Designing a minibinder against nucleoid-associated protein A2Z20_12205

The target was nucleoid-associated protein A2Z20_12205 from Bdellovibrionales.

Target sequence: MKNFGGGGLHKLMQQANQMQNKMKKVKEELNEKEFEAGAGGDAVKVRINGAMKILSVTIKPDVMTAGDIEMLQDLVLTATNEAIKIARETTEGEMSKITGGMNMPGLY

Starting binder: SRRRRREFFSEEEREREERRRRRKRTLKRFLRKLFKVLKKLEEDDDEEGKELRKELKKKIVQIMKLAIDFNELDFFDEDDEDMEEILRLVRRQ

Folding the sequences together gives this model.
């Protein structure tokens, strides 16, 4: 019978449980968290959640009155990409905290 | 100044991409370690080993699914046989 040393395997399983629990908690918290970005001095604002679902697009009436459809399209594109960037960077920050904890002795 | 920014790549963006790649490698290494332990436990026929194998397998699947949800795994790495076996394990659940 091959044996990995009961203490070593138990520690590995604890590390796996901690990893899974941390990732699950981060996912649940980020899915509820909202992020917002604007373009053109907030002429267009986009709200997104941590699950990368766009929740709203808000356009100031002045942008519509100007009648420049190509400018509006560019503002929406810019605000959307910025909102995605903020949500992604926040998610990556939380994941870095989880993987950074994997530098503990015994995980190498 | 009327410059277009769609071709600009900041030093911050490059550093963030490197950190993303390091994070993905660290997670893959951890999953490989768990999988190698699972494979060695499969050589064990006793009942306690059987329950431990089930628990470890379940944990590997759970972590893998979460990693996919976070976009923390690169499925285009065709050289990684251990990761392919883990993916098959996830699909059989």
């Amino acid at each position: 019978m091959k044996n990995f040393g009961g203490g070593g395997l138990h520690k590995l399983m604890q590390q796996a449980n901690q990893m899974q629990n941390k990732m699950k908690k981060v996912k649940e918290e980020l899915n509820e968290k909202e992020f917002e970005a604007g373009a053109g001095g907030d002429a267009v604002k986009v709200r997104i959640n941590g699950a990368m679902k766009i929740l709203s697009v808000t356009i100031k009436p002045d942008v519509m009155t100007a009648g420049d459809i190509e400018m509006l399209q560019d503002l929406v594109l810019t605000a959307t990409n910025e909102a995605i960037k903020i949500a992604r960077e926040t998610t990556e920050g939380e994941m870095s905290k989880i993987t950074g904890g994997m530098n503990m002795p015994g995980l190498y | 100044s009327r410059r277009r920014r769609r071709e600009f790549f900041s030093e911050e963006e490059r550093e963030r991409e490197e950190r993303r790649r390091r994070r993905k490698r660290t997670l893959k290494r951890f999953l490989r370690k768990l999988f190698k332990v699972l494979k060695k436990l499969e050589e064990d026929d006793d009942e306690e080993g059987k329950e431990l194998r089930k628990e470890l397998k379940k944990k590997i699947v759970q972590i893998m699914k979460l990693a996919i949800d976070f976009n923390e795994l690169d499925f285009f790495d065709e050289d990684d046989e251990d990761m392919e076996e883990i993916l098959r394990l996830v699909r059989r659940q």

All structures and effects on binding were computed, not measured, and reflect a structure prediction model's judgment of the interface.

Variant 1. The starting binder, the first parent, received Arg16Asn + Val37Ile + Asp44Leu + Ile63Trp. On the target, its Arg16 had paired with Glu89, Val37 touched Phe4 and Leu12, Asp44 touched Met1, and Ile63 lay against Ala16, Met19 and Gln20. The variant was predicted to bind far worse and could not be placed reliably. Tryptophan may have been too large to fit against the target helix, though no swap was tested alone.

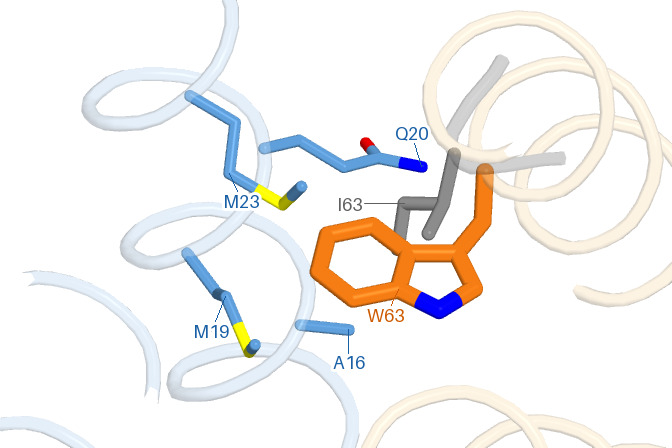
Ile63Trp, with the old side chain gray, the new one orange, and target Ala16, Met19, Gln20 and Met23 blue. The close-ups each come from a single predicted structure, whose polar contacts are dashed; the text counts only contacts that most of the models share.

Variant 2. Phe30Lys + Glu43Asn + Glu55Met + Leu66Tyr altered both binder helices. Phe30 had covered a patch including target Ala16, Met19 and Leu107, the glutamates met target Lys2 and Met13, and Leu66 touched target Gln20, Met23 and Lys24. A much weaker binder was expected. No dependable complex emerged, perhaps because lysine brought charge into a nonpolar patch or tyrosine crowded its site.

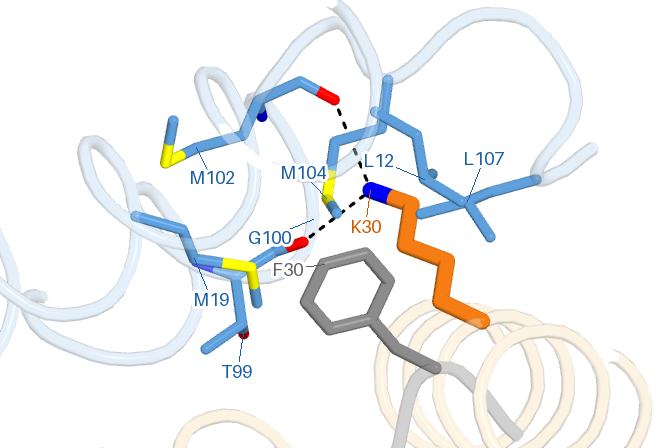
Phe30Lys near target Leu12, Met19, Met102 and Leu107.

Variant 3. Phe30Leu + Lys59Asn + Leu66Phe + Asp69Ser revisited those hydrophobic positions, and also replaced a lysine hydrogen-bonded to target Asn17 and an aspartate paired with target Lys27. Predicted binding was far worse. The arrangement was too uncertain for contacts to explain why.

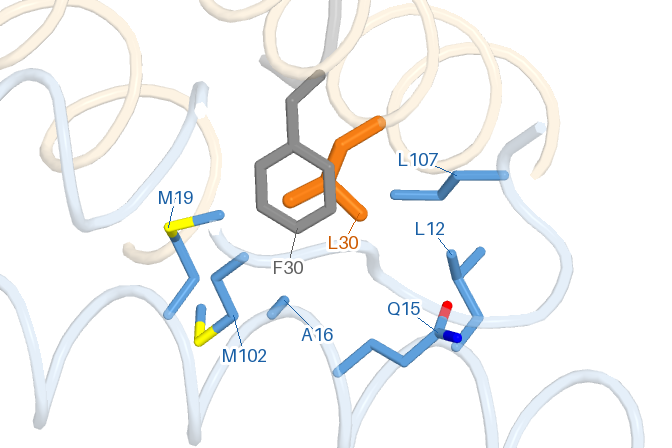
Phe30Leu near target Gln15, Ala16, Met19 and Leu107.

Variant 4. Thr26Gln + Asp69Glu lengthened a side chain that grazed target Thr99 and Met102, and the acid facing target Lys27. The variant was predicted to bind about as well, and the parent stayed. Binder Gln26 hydrogen-bonded to target Thr99 and Glu69 kept the salt bridge, suggesting that either acid could serve.

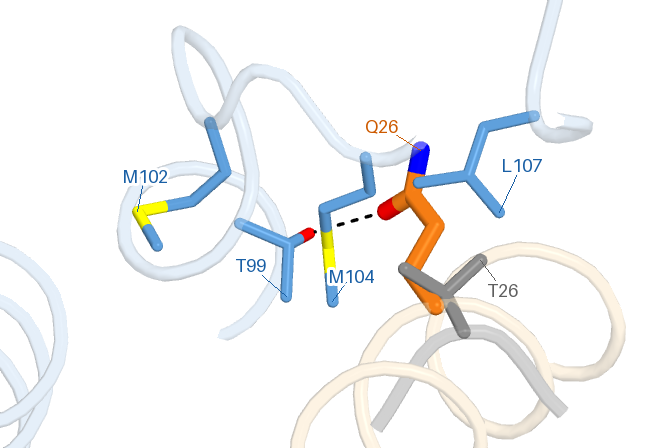
Thr26Gln beside target Thr99, Met102, Met104 and Leu107.

Variant 5. Leu34Glu + Leu66Val replaced one leucine resting on target Leu12 and Ala16, and another on target Gln20, Met23 and Lys24. This was expected to be a weaker binder. Glu34 retained only target Leu12, while Val66 met target Met23, Lys27 and Met95. Putting a carboxylate on a nonpolar surface was probably costly, although the shorter valine may have contributed.

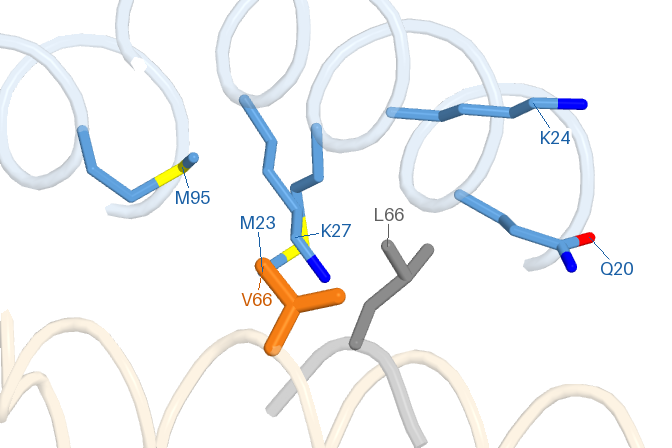
Leu66Val among target Gln20, Met23, Lys24, Lys27 and Met95.

Variant 6. Thr26Glu + Leu56Met changed the threonine skimming target Thr99 and Met102, and a leucine against target Met13. Predicted binding was essentially unchanged, so neither swap was kept. Glu26 hydrogen-bonded to target Thr99, and Met56 still touched target Met13. As in variant 4, the new bond may only have replaced one to water.

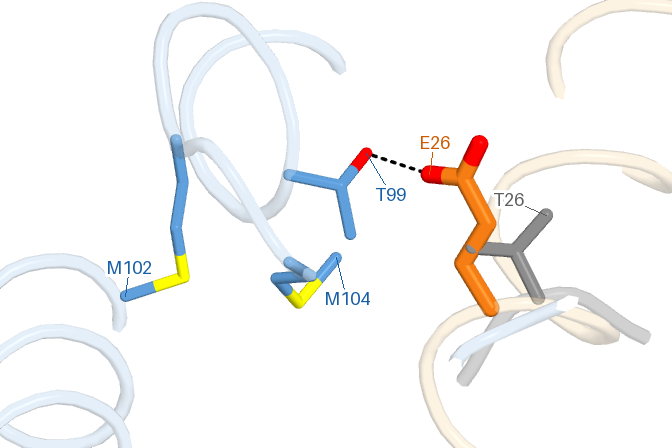
Thr26Glu beside target Thr99, Met102 and Met104.

Variant 7. In Arg23Asn + Leu66Ile, the arginine had stretched along target Glu92, Met95, Ser96 and Thr99, and the leucine along target Gln20, Met23 and Lys24. The variant was predicted to bind better and became the parent. Binder Asn23 hydrogen-bonded to the side chain and backbone of target Ser96, while Ile66 reached target Met23, Lys24, Lys27 and Met95. Binder Leu27 gained target Thr99, although Arg16 lost its salt bridge. Compact side chains may have seated the helices more snugly, but neither swap could be credited alone.

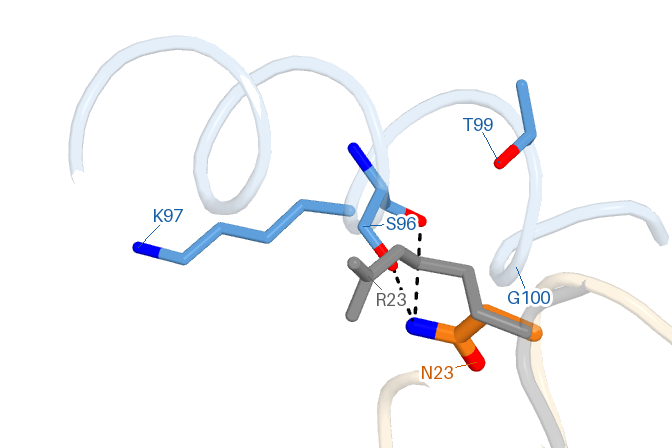
Arg23Asn near target Ser96, Thr99 and Gly100, with the old binder laid onto the new pose.

Variant 8. Next came Lys33Ile + Lys59His + Ile63Trp + Asn71Tyr. The old residues had touched, respectively, target Leu12 and Leu107; Ala16 and Asn17; the helix face from Ala16 to Met23; and Glu92. It was predicted to bind much worse. No trustworthy placement was found, echoing variant 1 and again casting suspicion on the bulk of binder Trp63.

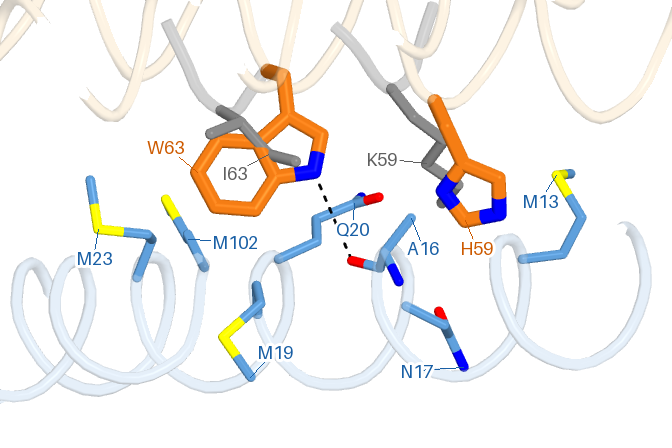
Ile63Trp and Lys59His near target Ala16, Asn17, Met19, Gln20 and Met23.

Variant 9. Ile66Val + Asp69Ala trimmed the isoleucine spanning target Met23, Lys24, Lys27 and Met95, and the acid paired with target Lys27. The prediction was for worse binding. Val66 no longer reached target Lys24, and Ala69 made no lasting contact. Reduced packing, the missing salt bridge, or both were likely responsible.

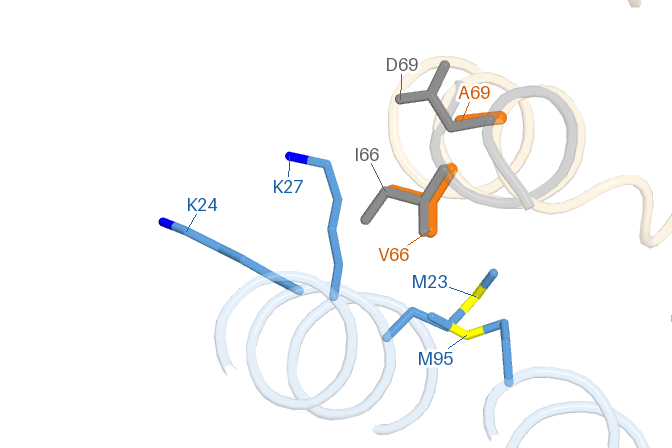
Ile66Val and Asp69Ala near target Met23, Lys24, Lys27 and Met95.

Variant 10. Asn23Gln + Leu52Phe + Ile63Phe + Ile66Trp enlarged the asparagine bonded to target Ser96, a leucine touching target Met1, and the isoleucines flanking target Met23. A far weaker binder was expected. Binder Gln23 lost the hydrogen bonds, Phe52 met target Leu9 and Met13, Phe63 kept the same neighbors, and Trp66 lost target Lys24 and Lys27. The extra bulk probably spoiled a close fit.

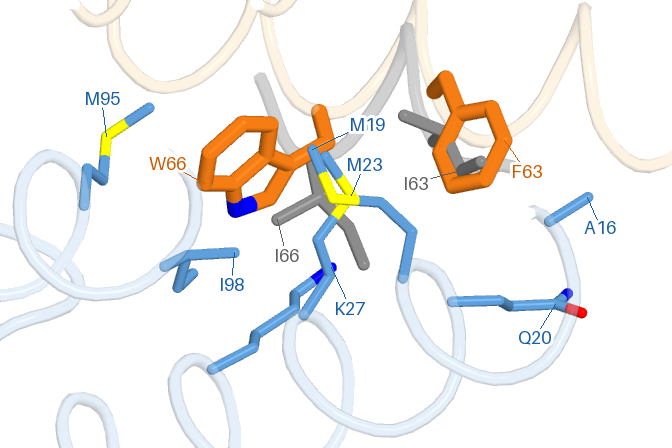
Ile63Phe and Ile66Trp near target Ala16, Met19, Met23 and Met95.

Variant 11. Leu41Gln + Glu43Ser + Leu52Phe + Phe70Pro changed residues touching target Phe4, Lys2 and Met1, respectively, and the ring lying on target Lys27, Leu30, Thr91 and Met95. The variant was predicted to bind far worse. Gln41 left target Phe4, Ser43 and Pro70 had no stable partners, and binder Asp69 lost its salt bridge. Besides removing the ring, proline may have distorted the end of the binder's second helix.

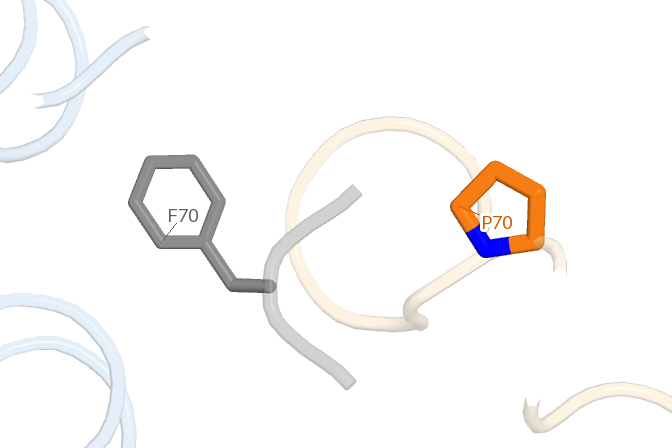
Phe70Pro, with the old binder laid onto the new pose and no target residue near enough to draw.

Variant 12. Glu55Pro + Ala67Ser + Asp69Ile + Phe70Leu all lay in the binder's second helix. The old residues had, in order, touched target Met13, brushed Met23, paired with Lys27, and covered the patch around Leu30 and Met95. Binding was predicted to be worse. Ile69 touched target Lys27 without a salt bridge, and Leu70 exchanged target Leu30 for Val26. The lost charge or a mid-helix proline could explain the decline.

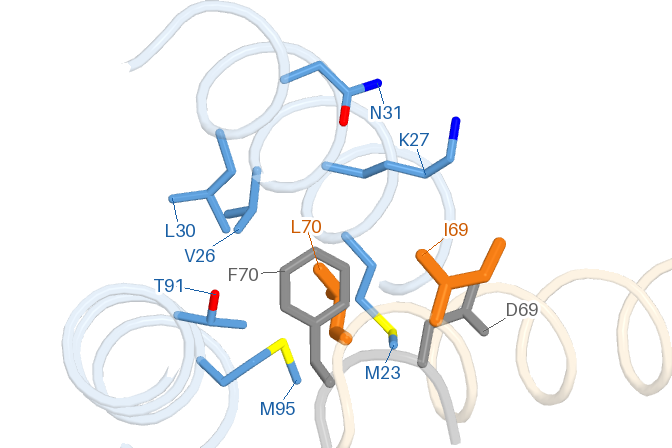
Phe70Leu and Asp69Ile near target Val26, Lys27, Leu30, Thr91 and Met95.

Variant 13. Lys24Ala + Lys59Met replaced a binder lysine with no regular partner, and another that touched target Ala16 and hydrogen-bonded to target Asn17. An about equally strong binder was expected, and the parent remained. Ala24 stayed free, while Met59 lay along target Met13, Ala16, Asn17 and Gln20. Packing by a long, flexible chain apparently made up for the hydrogen bond.

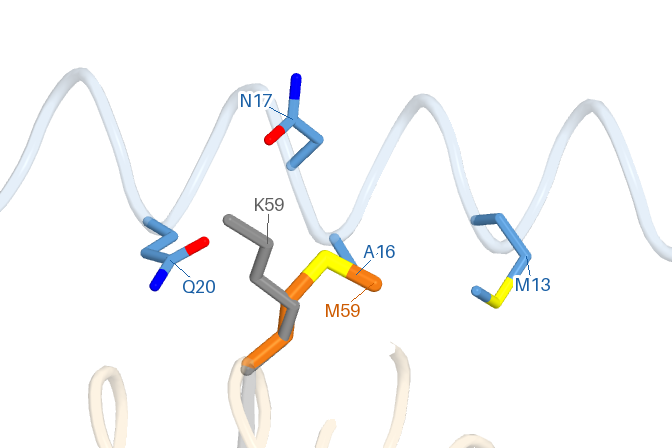
Lys59Met beside target Met13, Ala16, Asn17 and Gln20.

Variant 14. Before Arg20Thr + Val37Thr + Gly49Leu + Gln62Ile, the arginine paired with target Glu92, the valine touched target Phe4 and Leu12, the glycine lacked a steady partner, and the glutamine met target Gln20. The variant was expected to be a stronger binder and became the parent. Ile62 added target Lys24, Thr37 kept only target Leu12, and Thr20 and Leu49 made no persistent contact. Binder Leu52 and Lys59 both gained target Met13. Better packing along the second helix, or its stabilization by replacing glycine, may have helped, but the effects were not separated.

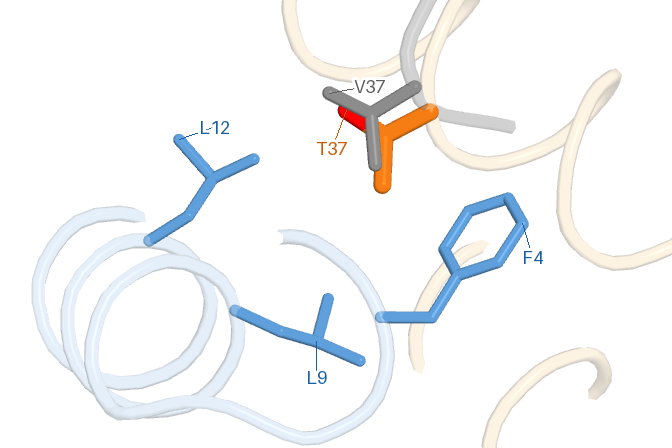
Val37Thr beside target Phe4, Leu9 and Leu12.

Variant 15. In Lys40Arg + Glu55Asn + Lys58Val + Lys59Tyr, binder Lys40 had rested on target Phe4, Glu55 and Lys58 had grazed target Met13 and Gln20, and Lys59 had met target Met13, Ala16 and Asn17. Much worse binding was predicted. With no reliable complex to inspect, crowding by the tyrosine ring was only a possibility.

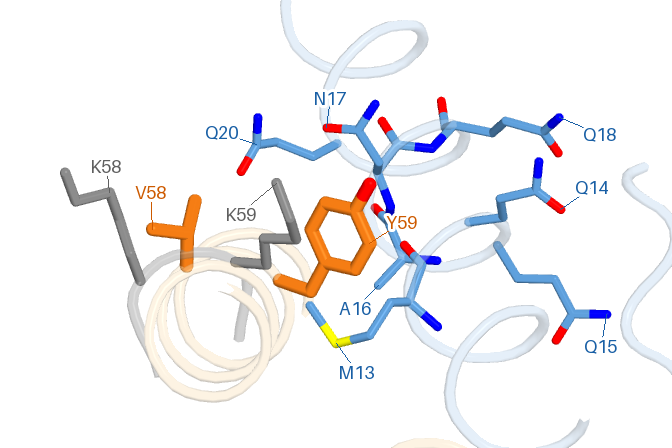
Lys59Tyr and Lys58Val near target Met13, Asn17 and Gln20, with the variant laid onto the parent's pose.

Variant 16. Asn71Trp + Glu72Ser altered the binder loop after the second helix. Asn71 had touched target Glu92, and Glu72 had hydrogen-bonded to target Thr99 and the Ser96 backbone. The variant was predicted to bind worse. Trp71 spread over target Glu92, Met95 and Ser96 and bonded to the Glu92 backbone, but Ser72 disengaged. Those gains seemingly did not repay the loss of the glutamate's bonds.

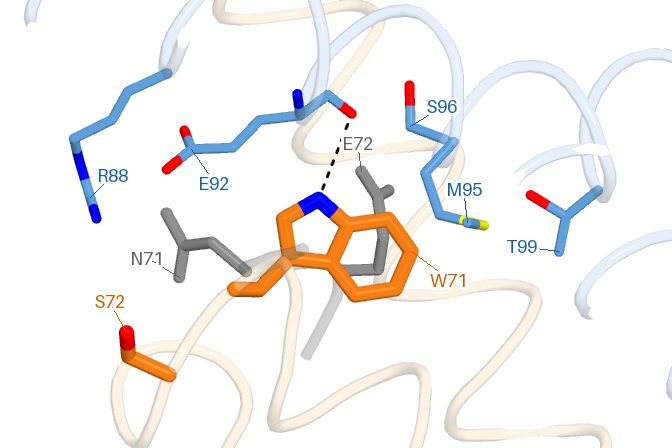
Asn71Trp and Glu72Ser near target Glu92, Met95, Ser96 and Thr99.

Variant 17. Lys33Arg + Lys40Gln + Leu56Phe + Lys59Trp replaced residues against target Leu12, Phe4, Met13 and the patch around Asn17, respectively. It was expected to be a far weaker binder, and its position on the target was unresolved. Neighboring rings at binder positions 56 and 59 may have held the helices apart.

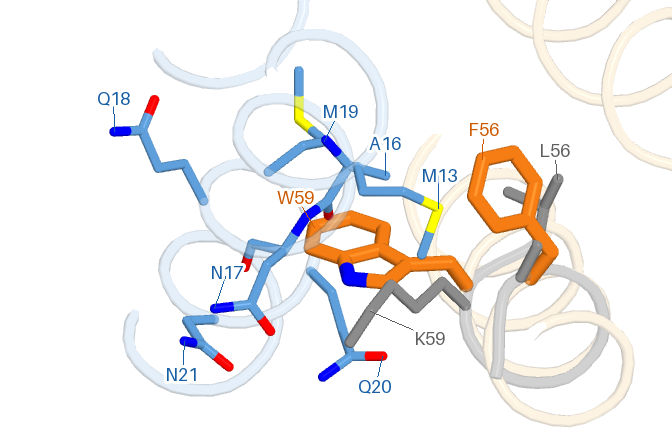
Lys59Trp and Leu56Phe near target Met13, Ala16 and Asn17, with the variant laid onto the parent's pose.

The best design was variant 14, which carried Arg20Thr + Arg23Asn + Val37Thr + Gly49Leu + Gln62Ile + Leu66Ile. It was predicted to bind far better than the start, with a confidently modelled interface.

Final binder: SRRRRREFFSEEEREREERTRRNKRTLKRFLRKLFKTLKKLEEDDDEELKELRKELKKKIVIIMKIAIDFNELDFFDEDDEDMEEILRLVRRQ

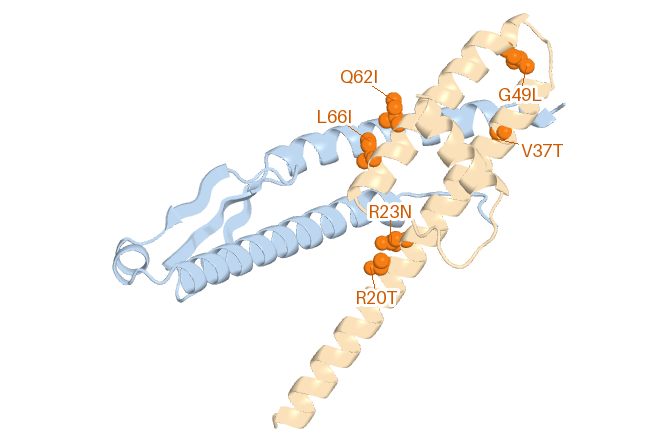
The final complex, with the target pale blue, the binder pale orange and side chains that differ from the start as orange spheres.

The predictions favored a closely fitting hydrophobic face. Binder Phe30, Leu34, Leu41, Leu52 and Leu56 covered the target from Phe4 to Met19, isoleucines at 62, 63 and 66 followed the target helix around Gln20 and Met23, and Phe70 reached target Leu30 and Met95. Around that face, they favored a binder with asparagine at 23 for target Ser96, an acid at 69 for target Lys27, glutamate at 72 for target Ser96 and Thr99, and a flexible lysine or methionine at 59.

They disfavored aromatic rings at binder positions 59, 63 and 66, valine at 66, charge at 30 or 34, and proline in the second helix. Because every variant combined swaps, each of these preferences remains an inference.